Biochemist: The target is a RelE/StbE family addiction module toxin: MRFKVRINPVAIADMQEIKAYITEDNPEAAEKMGTAIYSKIEKLADFPEMGVSLGAKINIKTDYHFLVCGVYLIFYKIEGEFVSVYRILNGVRDYLSILFSDELSKDLKSNYLQPSQMWRLSRSPGMSAEPMAERSPAT

The starting binder is a nanobody: QVQLQESGGGLVQAGGSLRLSCKASGIILSLADVTWYRQAPGKERELVALILDTGNTTTVDSVKGRFTISRDNVQNTVYLEMNNLKPEDTAVYYCNAFALDTADDYWGQGTQVTVSS

A model of the two together, with the target as the first chain:
């Protein structure tokens, strides 16, 4: 059974900030990081349990899971038929303070984006892959 | 050049075991997310198992408890251990590697697994 992946607008802003930060030094690296993060998020539709349970790791009651992509952590929850991405944060930051002071579910439920919309916001559509590469970008 | 070479397929009786290998050259698999897919004749290609660059693993429910994915970083090889095989596991198995540092996607040629009753 495939889950429906959705991305909180705050996480979209996180991605844009990450890309802007990396772009100051290396625009090509910014595009590659965005693609790598998107690739991990897309897999959550088939493998929602592939991330690390934050609650088990820090011995606190929370439904957060996270994926690692380079220095960044992708925080998400499994919510019924959905996998909801809440934040994308540099792992050296005080992300626990950020996550627990941020009660996003109340205000952001109706404005989630699909992974394909995030892809369009985080990189321009590229040339499609060769026909045999079923894993072409979501364009 | 990046190459992924699957091996270890073949014909096996129901209840038997096989170990598939995906050996890489030109890419370091510990810096990639590696996925095993399978495709039976006339069906869509489907995900089977995933190992992340971090070492975390997961499998789809239909093979849970029977299949195990693992990685040998010295040999630059990812394995799919398949136990208690069933006729419905018959398919061509493909490995896919997504290189996180380059954002490039690579596929092997596939290896046939046939499970007879």
């Amino acid at each position: 059974m495939r889950f429906k992946v959705r991305i909180n607008p705050v996480a979209i802003a996180d991605m844009q900030e990450i890309k802007a930060y990396i772009t100051e030094d290396n625009p090509e690296a910014a595009e590659k990081m965005g693609t790598a993060i998107y690739s991990k998020i897309e897999k959550l539709a088939d493998f929602p349990e592939m991330g690390v349970s934050l609650g088990a790791k820090i011995n606190i009651k929370t439904d957060y899971h996270f994926l690692v992509c380079g220095v960044y952590l992708i925080f998400y929850k499994i919510e019924g038929e959905f996998v909801s991405v809440y934040r994308i944060l540099n792992g050296v930051r005080d992300y626990l303070s950020i996550l627990f002071s941020d009660e996003l579910s109340k205000d952001l439920k109706s404005n989630y984006l699909q992974p394909s919309q995030m892809w369009r916001l985080s990189r321009s559509p590229g040339m499609s892959a060769e026909p045999m590469a079923e894993r072409s970008p979501a364009t | 050049q990046v190459q992924l070479q699957e091996s270890g397929g073949g014909l096996v009786q129901a209840g038997g075991s096989l170990r598939l290998s995906c050996k890489a050259s030109g890419i370091i698999l510990s810096l990639a997310d590696v996925t095993w897919y399978r495709q039976a004749p006339g069906k869509e290609r489907e995900l089977v198992a995933l190992i992340l660059d971090t070492g975390n693993t997961t499998t789809v429910d239909s093979v849970k408890g029977r299949f195990t994915i693992s990685r040998d970083n010295v040999q630059n090889t990812v394995y799919l251990e398949m136990n208690n095989l069933k006729p419905e596991d018959t398919a061509v198995y493909y490995c896919n590697a997504f290189a996180l540092d380059t954002a490039d996607d690579y596929w092997g040629q596939g290896t046939q697994v046939t499970v007879s009753s």

How does it sit?

Structural biologist: All structures and binding outcomes here are computed predictions, not measurements. Numbering runs sequentially along each chain, without an antibody scheme.

The nanobody's Asp33 in CDR1 and Asp53 in CDR2 form salt bridges with target Lys40. CDR2 and nearby framework residues cover a hydrophobic patch around target Phe47 and Met50, while CDR3 rests on the target's helix from Lys32 to Lys40.

Biochemist: Could p.Thr102Asp/p.Asp104Ala in the nanobody boost binding?

Structural biologist: Yes, a large gain is predicted, and this mutant becomes the working design. In CDR3, residue 102 only grazes target Lys32 before and after, and 104 makes no lasting contact. Moving the negative charge may suit that lysine, but the contacts don't explain the gain.

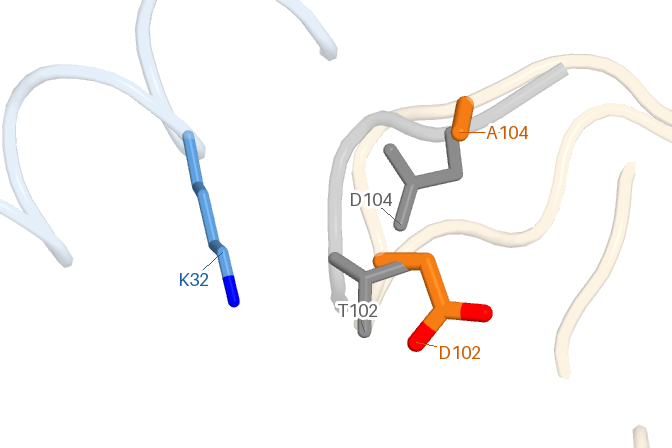
The p.Thr102Asp/p.Asp104Ala mutations near target Lys32, with old side chains gray, new ones orange and target residues blue. Throughout, dashed lines are the polar contacts of just the one model drawn; the text follows the consensus of the predictions, so the two can differ.

Biochemist: Does p.Phe98Ser/p.Asp102Glu show enhanced affinity over the working design?

Structural biologist: No, predicted affinity is greatly diminished, and no reliable binding arrangement emerges. Phe98 in CDR3 lies against target Thr35, Ala36 and Ser39. Serine probably cannot cover that helical surface as a ring does, though the longer acid at 102 may contribute.

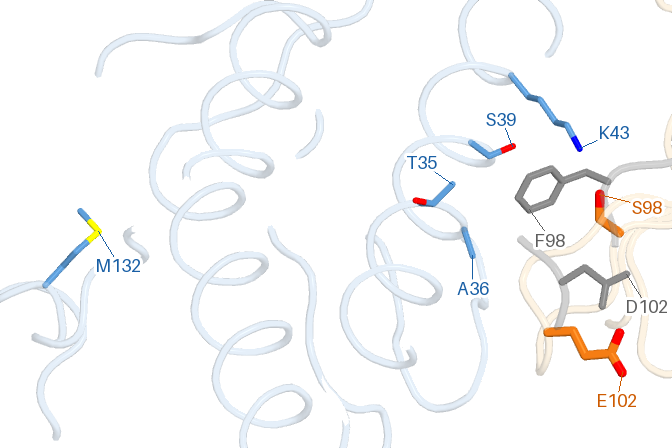
The p.Phe98Ser/p.Asp102Glu mutations with target Thr35, Ala36 and Ser39.

Biochemist: Does p.Thr35Asp/p.Thr54Leu lose or gain affinity?

Structural biologist: It is predicted to lose heavily. The nanobody's Thr35, in CDR1, brushes target Lys43 and Phe47, whereas aspartate forms a salt bridge with that lysine. Residue 54 in CDR2 meets target Val68 either way, but binder Thr58 loses its contact with target Met50. The new bridge may not repay the cost of stripping water from a charge, or leucine may fit poorly.

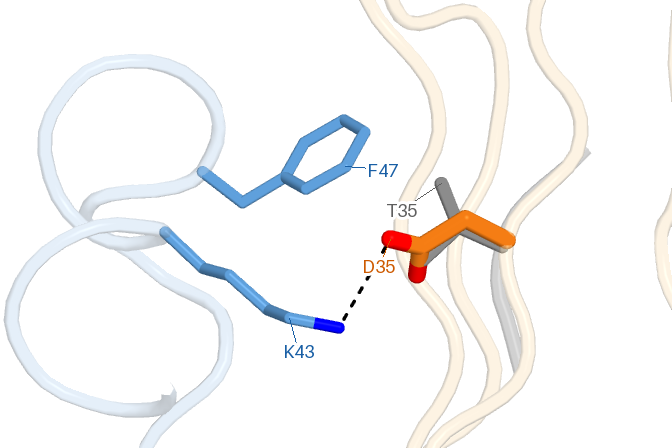
The p.Thr35Asp mutation with target Lys43 and Phe47.

Biochemist: Could p.Thr58Ala/p.Thr59Val strengthen binding?

Structural biologist: Yes, modelled binding improves, and both CDR2 mutations are kept. Ala58 stays against target Phe47 but gives up Met50, while residue 59 still only skims Phe47. Binder Asp33 now also packs against target Lys40 and Lys43, so a smaller residue at 58 may let the nanobody settle differently.

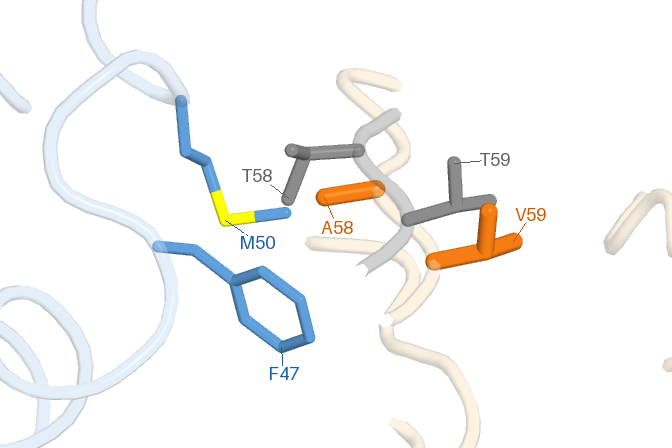
The p.Thr58Ala/p.Thr59Val mutations with target Phe47 and Met50.

Biochemist: Is affinity enhanced in p.Asp33Glu/p.Asp53Ser?

Structural biologist: No, it is expected to fall sharply, and the nanobody cannot be placed with confidence. Both aspartates pair with target Lys40. Serine removes one charge and glutamate pushes the other farther out, which plausibly spoils the pairing.

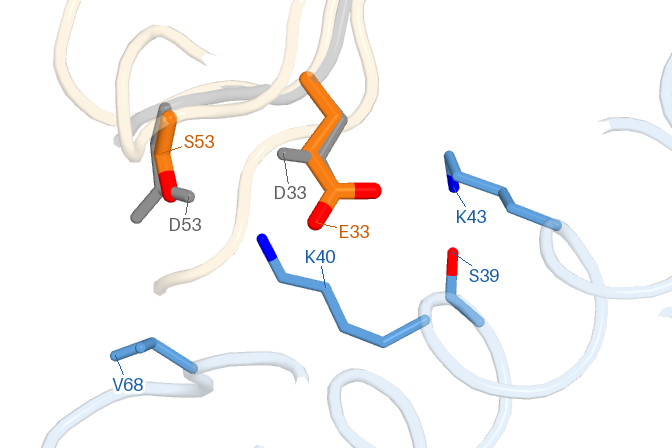
The p.Asp33Glu/p.Asp53Ser mutations laid onto the working design's pose, with target Ser39, Lys40, Lys43 and Val68.

Biochemist: Is p.Asp33Thr/p.Asp105Gly a loss or a gain?

Structural biologist: A large predicted loss, with no dependable pose. Threonine cannot replace Asp33's salt bridge to target Lys40. Asp105 in CDR3 has no stable contact, making position 33 the likelier cause.

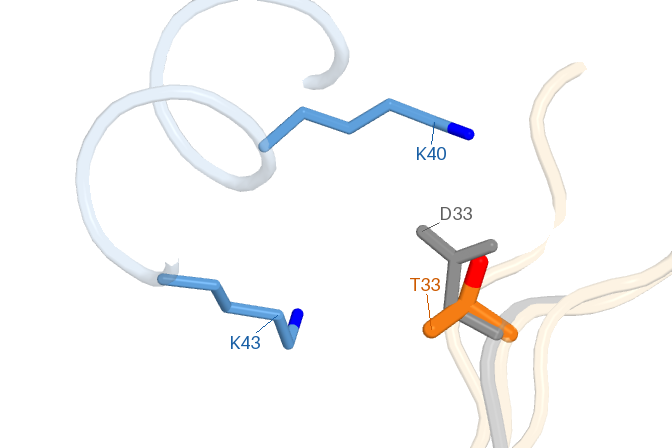
The p.Asp33Thr mutation with target Lys40 and Lys43.

Biochemist: Could p.Leu50Tyr/p.Asp102Asn boost binding?

Structural biologist: No, computed binding is far weaker and the pose uncertain. Leu50 in CDR2 nestles among target Lys43, Phe47 and Met50, where tyrosine may be too bulky. Asparagine also removes the charge near target Lys32.

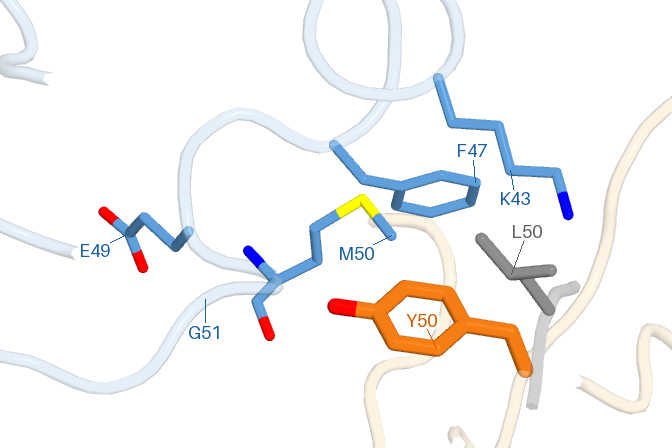
The p.Leu50Tyr mutation with target Lys43, Phe47 and Met50.

Biochemist: Does p.Leu50Thr/p.Ala58Leu show enhanced affinity?

Structural biologist: No, it is much diminished in the prediction, with no clear docking position. Both original residues touch target Phe47. Threonine offers less hydrophobic surface at 50, while leucine may crowd the ring from 58.

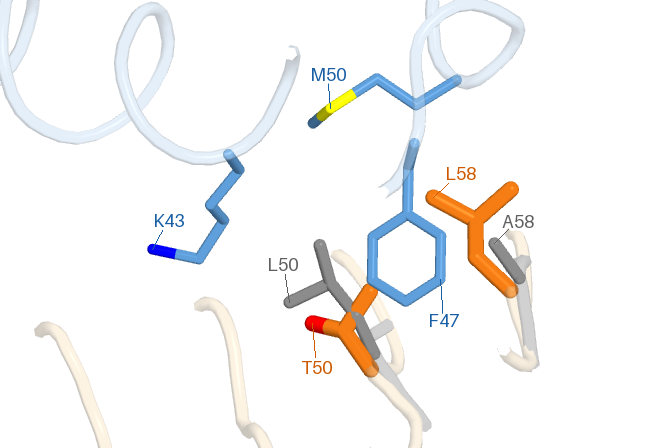
The p.Leu50Thr/p.Ala58Leu mutations with target Lys43, Phe47 and Met50.

Biochemist: Which way does p.Asp53Thr/p.Asp105Asn move affinity?

Structural biologist: Predicted affinity drops steeply. Thr53 loses the salt bridge to target Lys40 and finds no steady replacement, while the previously unengaged residue 105 just grazes target Glu134. Binder Asp33 also stops packing against target Lys40 and Lys43, and binder Leu50 against Lys43. Asp53 may therefore help seat its neighbours.

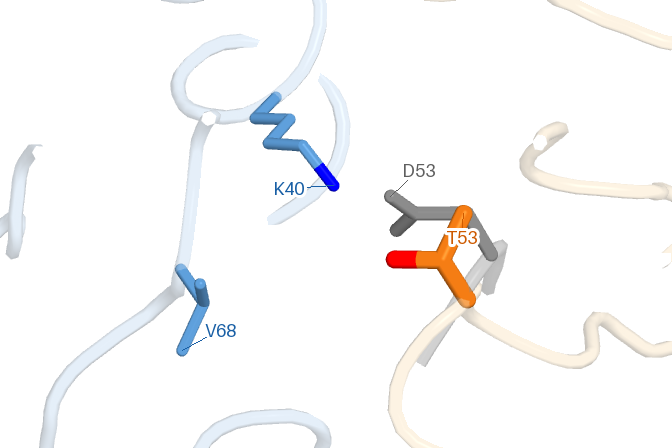
The p.Asp53Thr mutation with target Lys40 and Val68.

Biochemist: Could p.Ala58Ile/p.Asn96Tyr improve binding?

Structural biologist: No, binding is expected to weaken greatly, and no convincing complex emerges. Branched isoleucine may not fit where alanine meets target Phe47. Asn96 in CDR3 has no consistent target contact, but tyrosine there could disturb the loop.

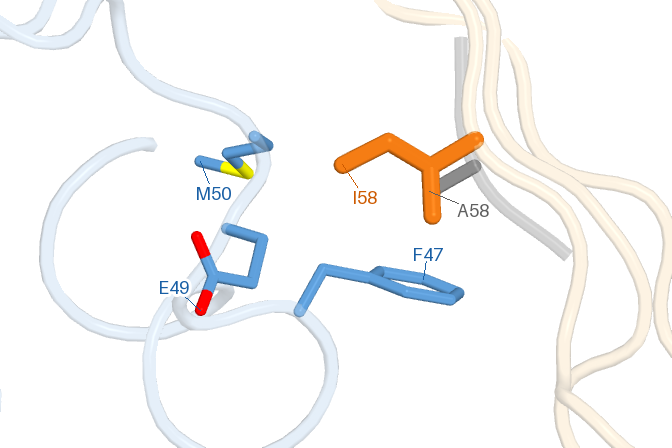
The p.Ala58Ile mutation with target Phe47, Glu49 and Met50.

Biochemist: Is affinity enhanced with p.Asp33Tyr/p.Ala58Val?

Structural biologist: No, modelled affinity is far lower, with the placement unresolved. Tyrosine removes a charged partner of target Lys40, and valine adds bulk beside target Phe47. Either could be responsible.

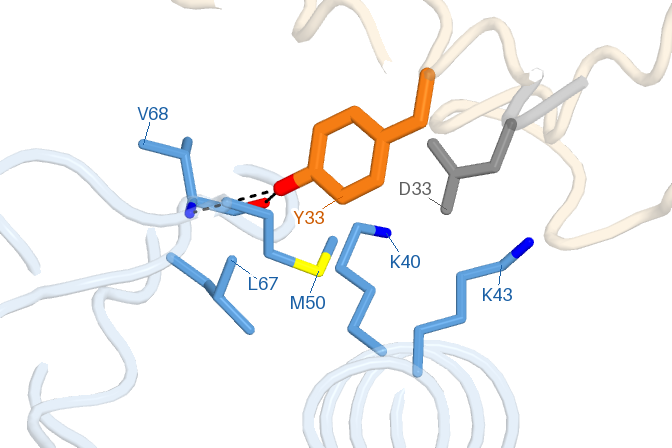
The p.Asp33Tyr mutation with target Lys40, Lys43 and Met50.

Biochemist: Does p.Asp33Trp/p.Ala58Ile lose or gain affinity?

Structural biologist: It loses a great deal in the prediction, again without a trustworthy pose. Tryptophan's broad ring cannot form a salt bridge with target Lys40, and isoleucine may again crowd target Phe47.

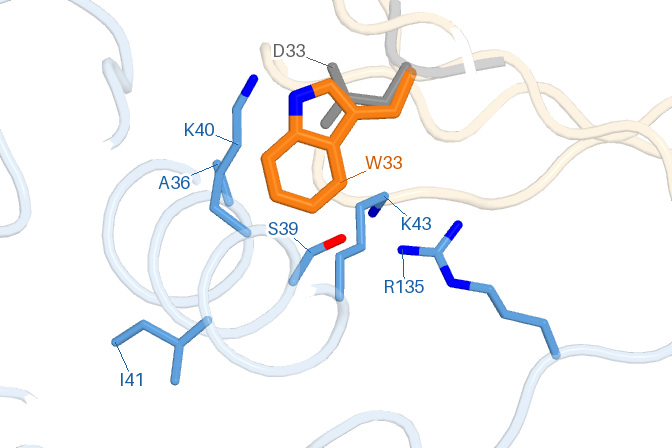
The p.Asp33Trp mutation laid onto the working design's pose, with target Ser39, Lys40 and Lys43.

Biochemist: Could p.Leu50Tyr/p.Asp102Glu strengthen binding?

Structural biologist: No, predicted binding is much worse, and the orientation doubtful. This time the charge near target Lys32 survives, which points toward tyrosine fitting poorly into leucine's place by target Phe47 and Met50, without proving it.

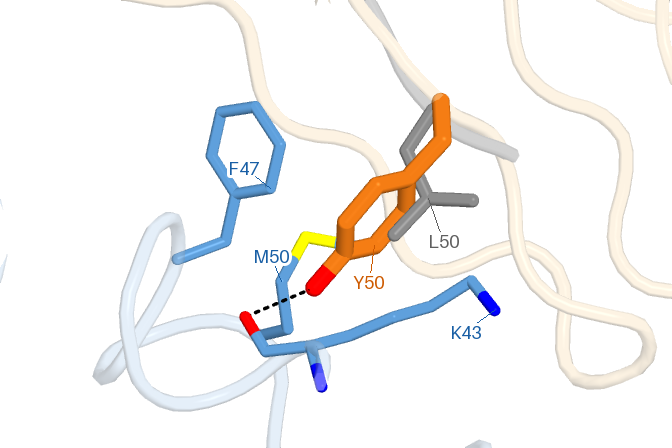
The p.Leu50Tyr mutation beside target Lys43, Phe47 and Met50.

Biochemist: Does p.Thr57Val/p.Ala58Gly show enhanced affinity?

Structural biologist: Yes, computed affinity is enhanced, and both mutations join the working design. Residue 57 in CDR2 brushes target Met50 before and after, while glycine has only a glancing contact with target Phe47, where alanine packed. These contacts don't explain the gain. Glycine may free the backbone, or valine may stabilise it locally.

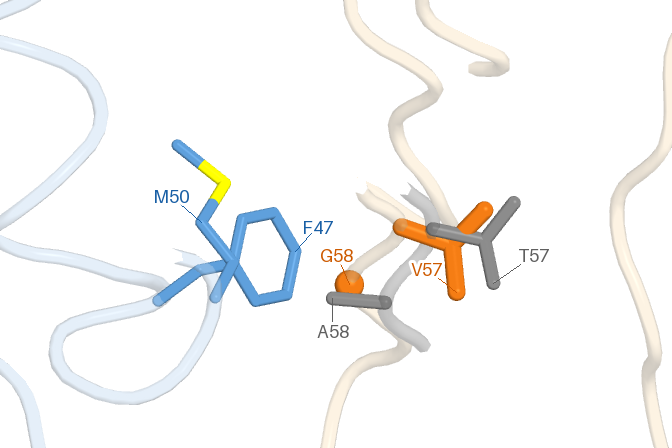
The p.Thr57Val/p.Ala58Gly mutations with target Phe47 and Met50.

Biochemist: Is p.Leu50Trp/p.Asp102Asn a loss or a gain?

Structural biologist: A large modelled loss, with no settled pose. Tryptophan probably overfills leucine's space among target Lys43, Phe47 and Met50, although the charge near target Lys32 disappears too.

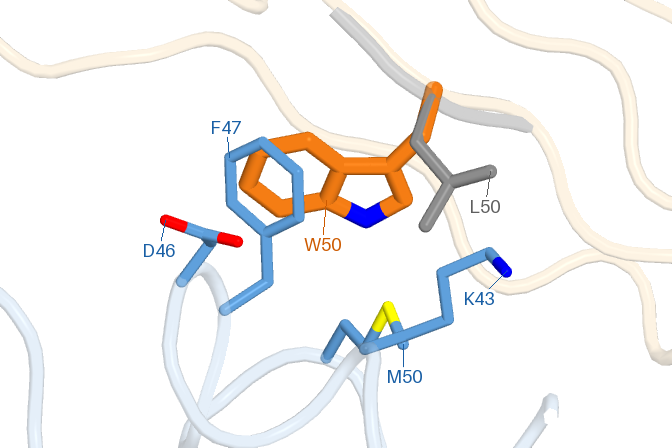
The p.Leu50Trp mutation laid onto the working design's pose, with target Lys43, Asp46, Phe47 and Met50.

Biochemist: Could p.Asp33Phe/p.Asp102Ser boost binding?

Structural biologist: No, binding is predicted to fall sharply, leaving the arrangement uncertain. Both acids go: one bridging to target Lys40, the other merely skimming target Lys32. The lost bridge seems the likelier cause.

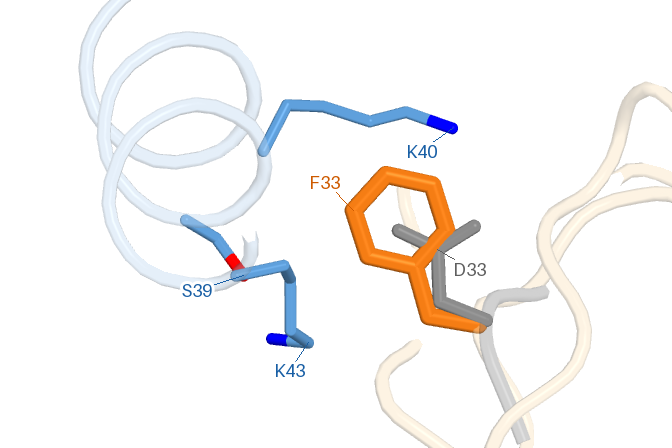
The p.Asp33Phe mutation laid onto the working design's pose, with target Ser39, Lys40 and Lys43.

Biochemist: Which design comes out best overall?

Structural biologist: The one carrying p.Thr57Val/p.Thr58Gly/p.Thr59Val/p.Thr102Asp/p.Asp104Ala. It is predicted to bind far better than the start, with a confidently modelled interface: QVQLQESGGGLVQAGGSLRLSCKASGIILSLADVTWYRQAPGKERELVALILDTGNVGVVDSVKGRFTISRDNVQNTVYLEMNNLKPEDTAVYYCNAFALDDAADYWGQGTQVTVSS

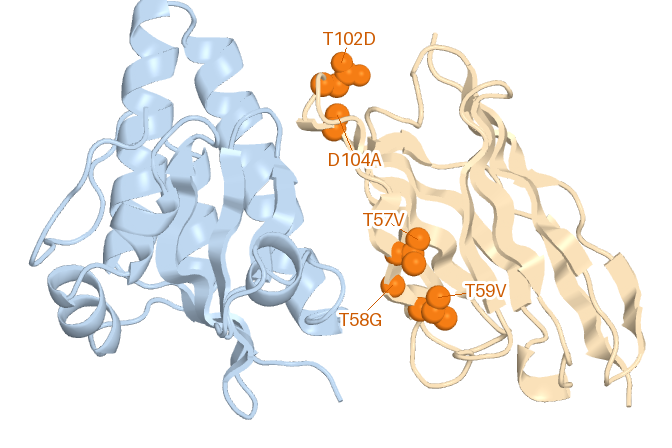
The whole final complex, with the target pale blue, the binder pale orange and side chains that differ from the start as orange spheres.

Biochemist: What does this target want from a binder?

Structural biologist: The predictions favor aspartates at binder positions 33 and 53 to pair with target Lys40, a medium-sized hydrophobic leucine at 50 against target Lys43, Phe47 and Met50, and aromatic Phe98 on the helix. Binder Leu47, Leu52 and Val60 complete the hydrophobic cover, Leu100 and Ala103 line the helix, Thr54 meets target Val68, and Asn56 hydrogen-bonds to target Met50's backbone.

At the binder's edges, they favor glycine or alanine at 58, flanking valines, and Asp102 with Ala104. Because the mutations come in pairs, each individual preference is an inference. The predictions argue against replacing either bridging aspartate, putting an aromatic or small polar residue at 50, enlarging 58 or shrinking 98, and against assuming that an extra salt bridge, as at binder position 35, will help.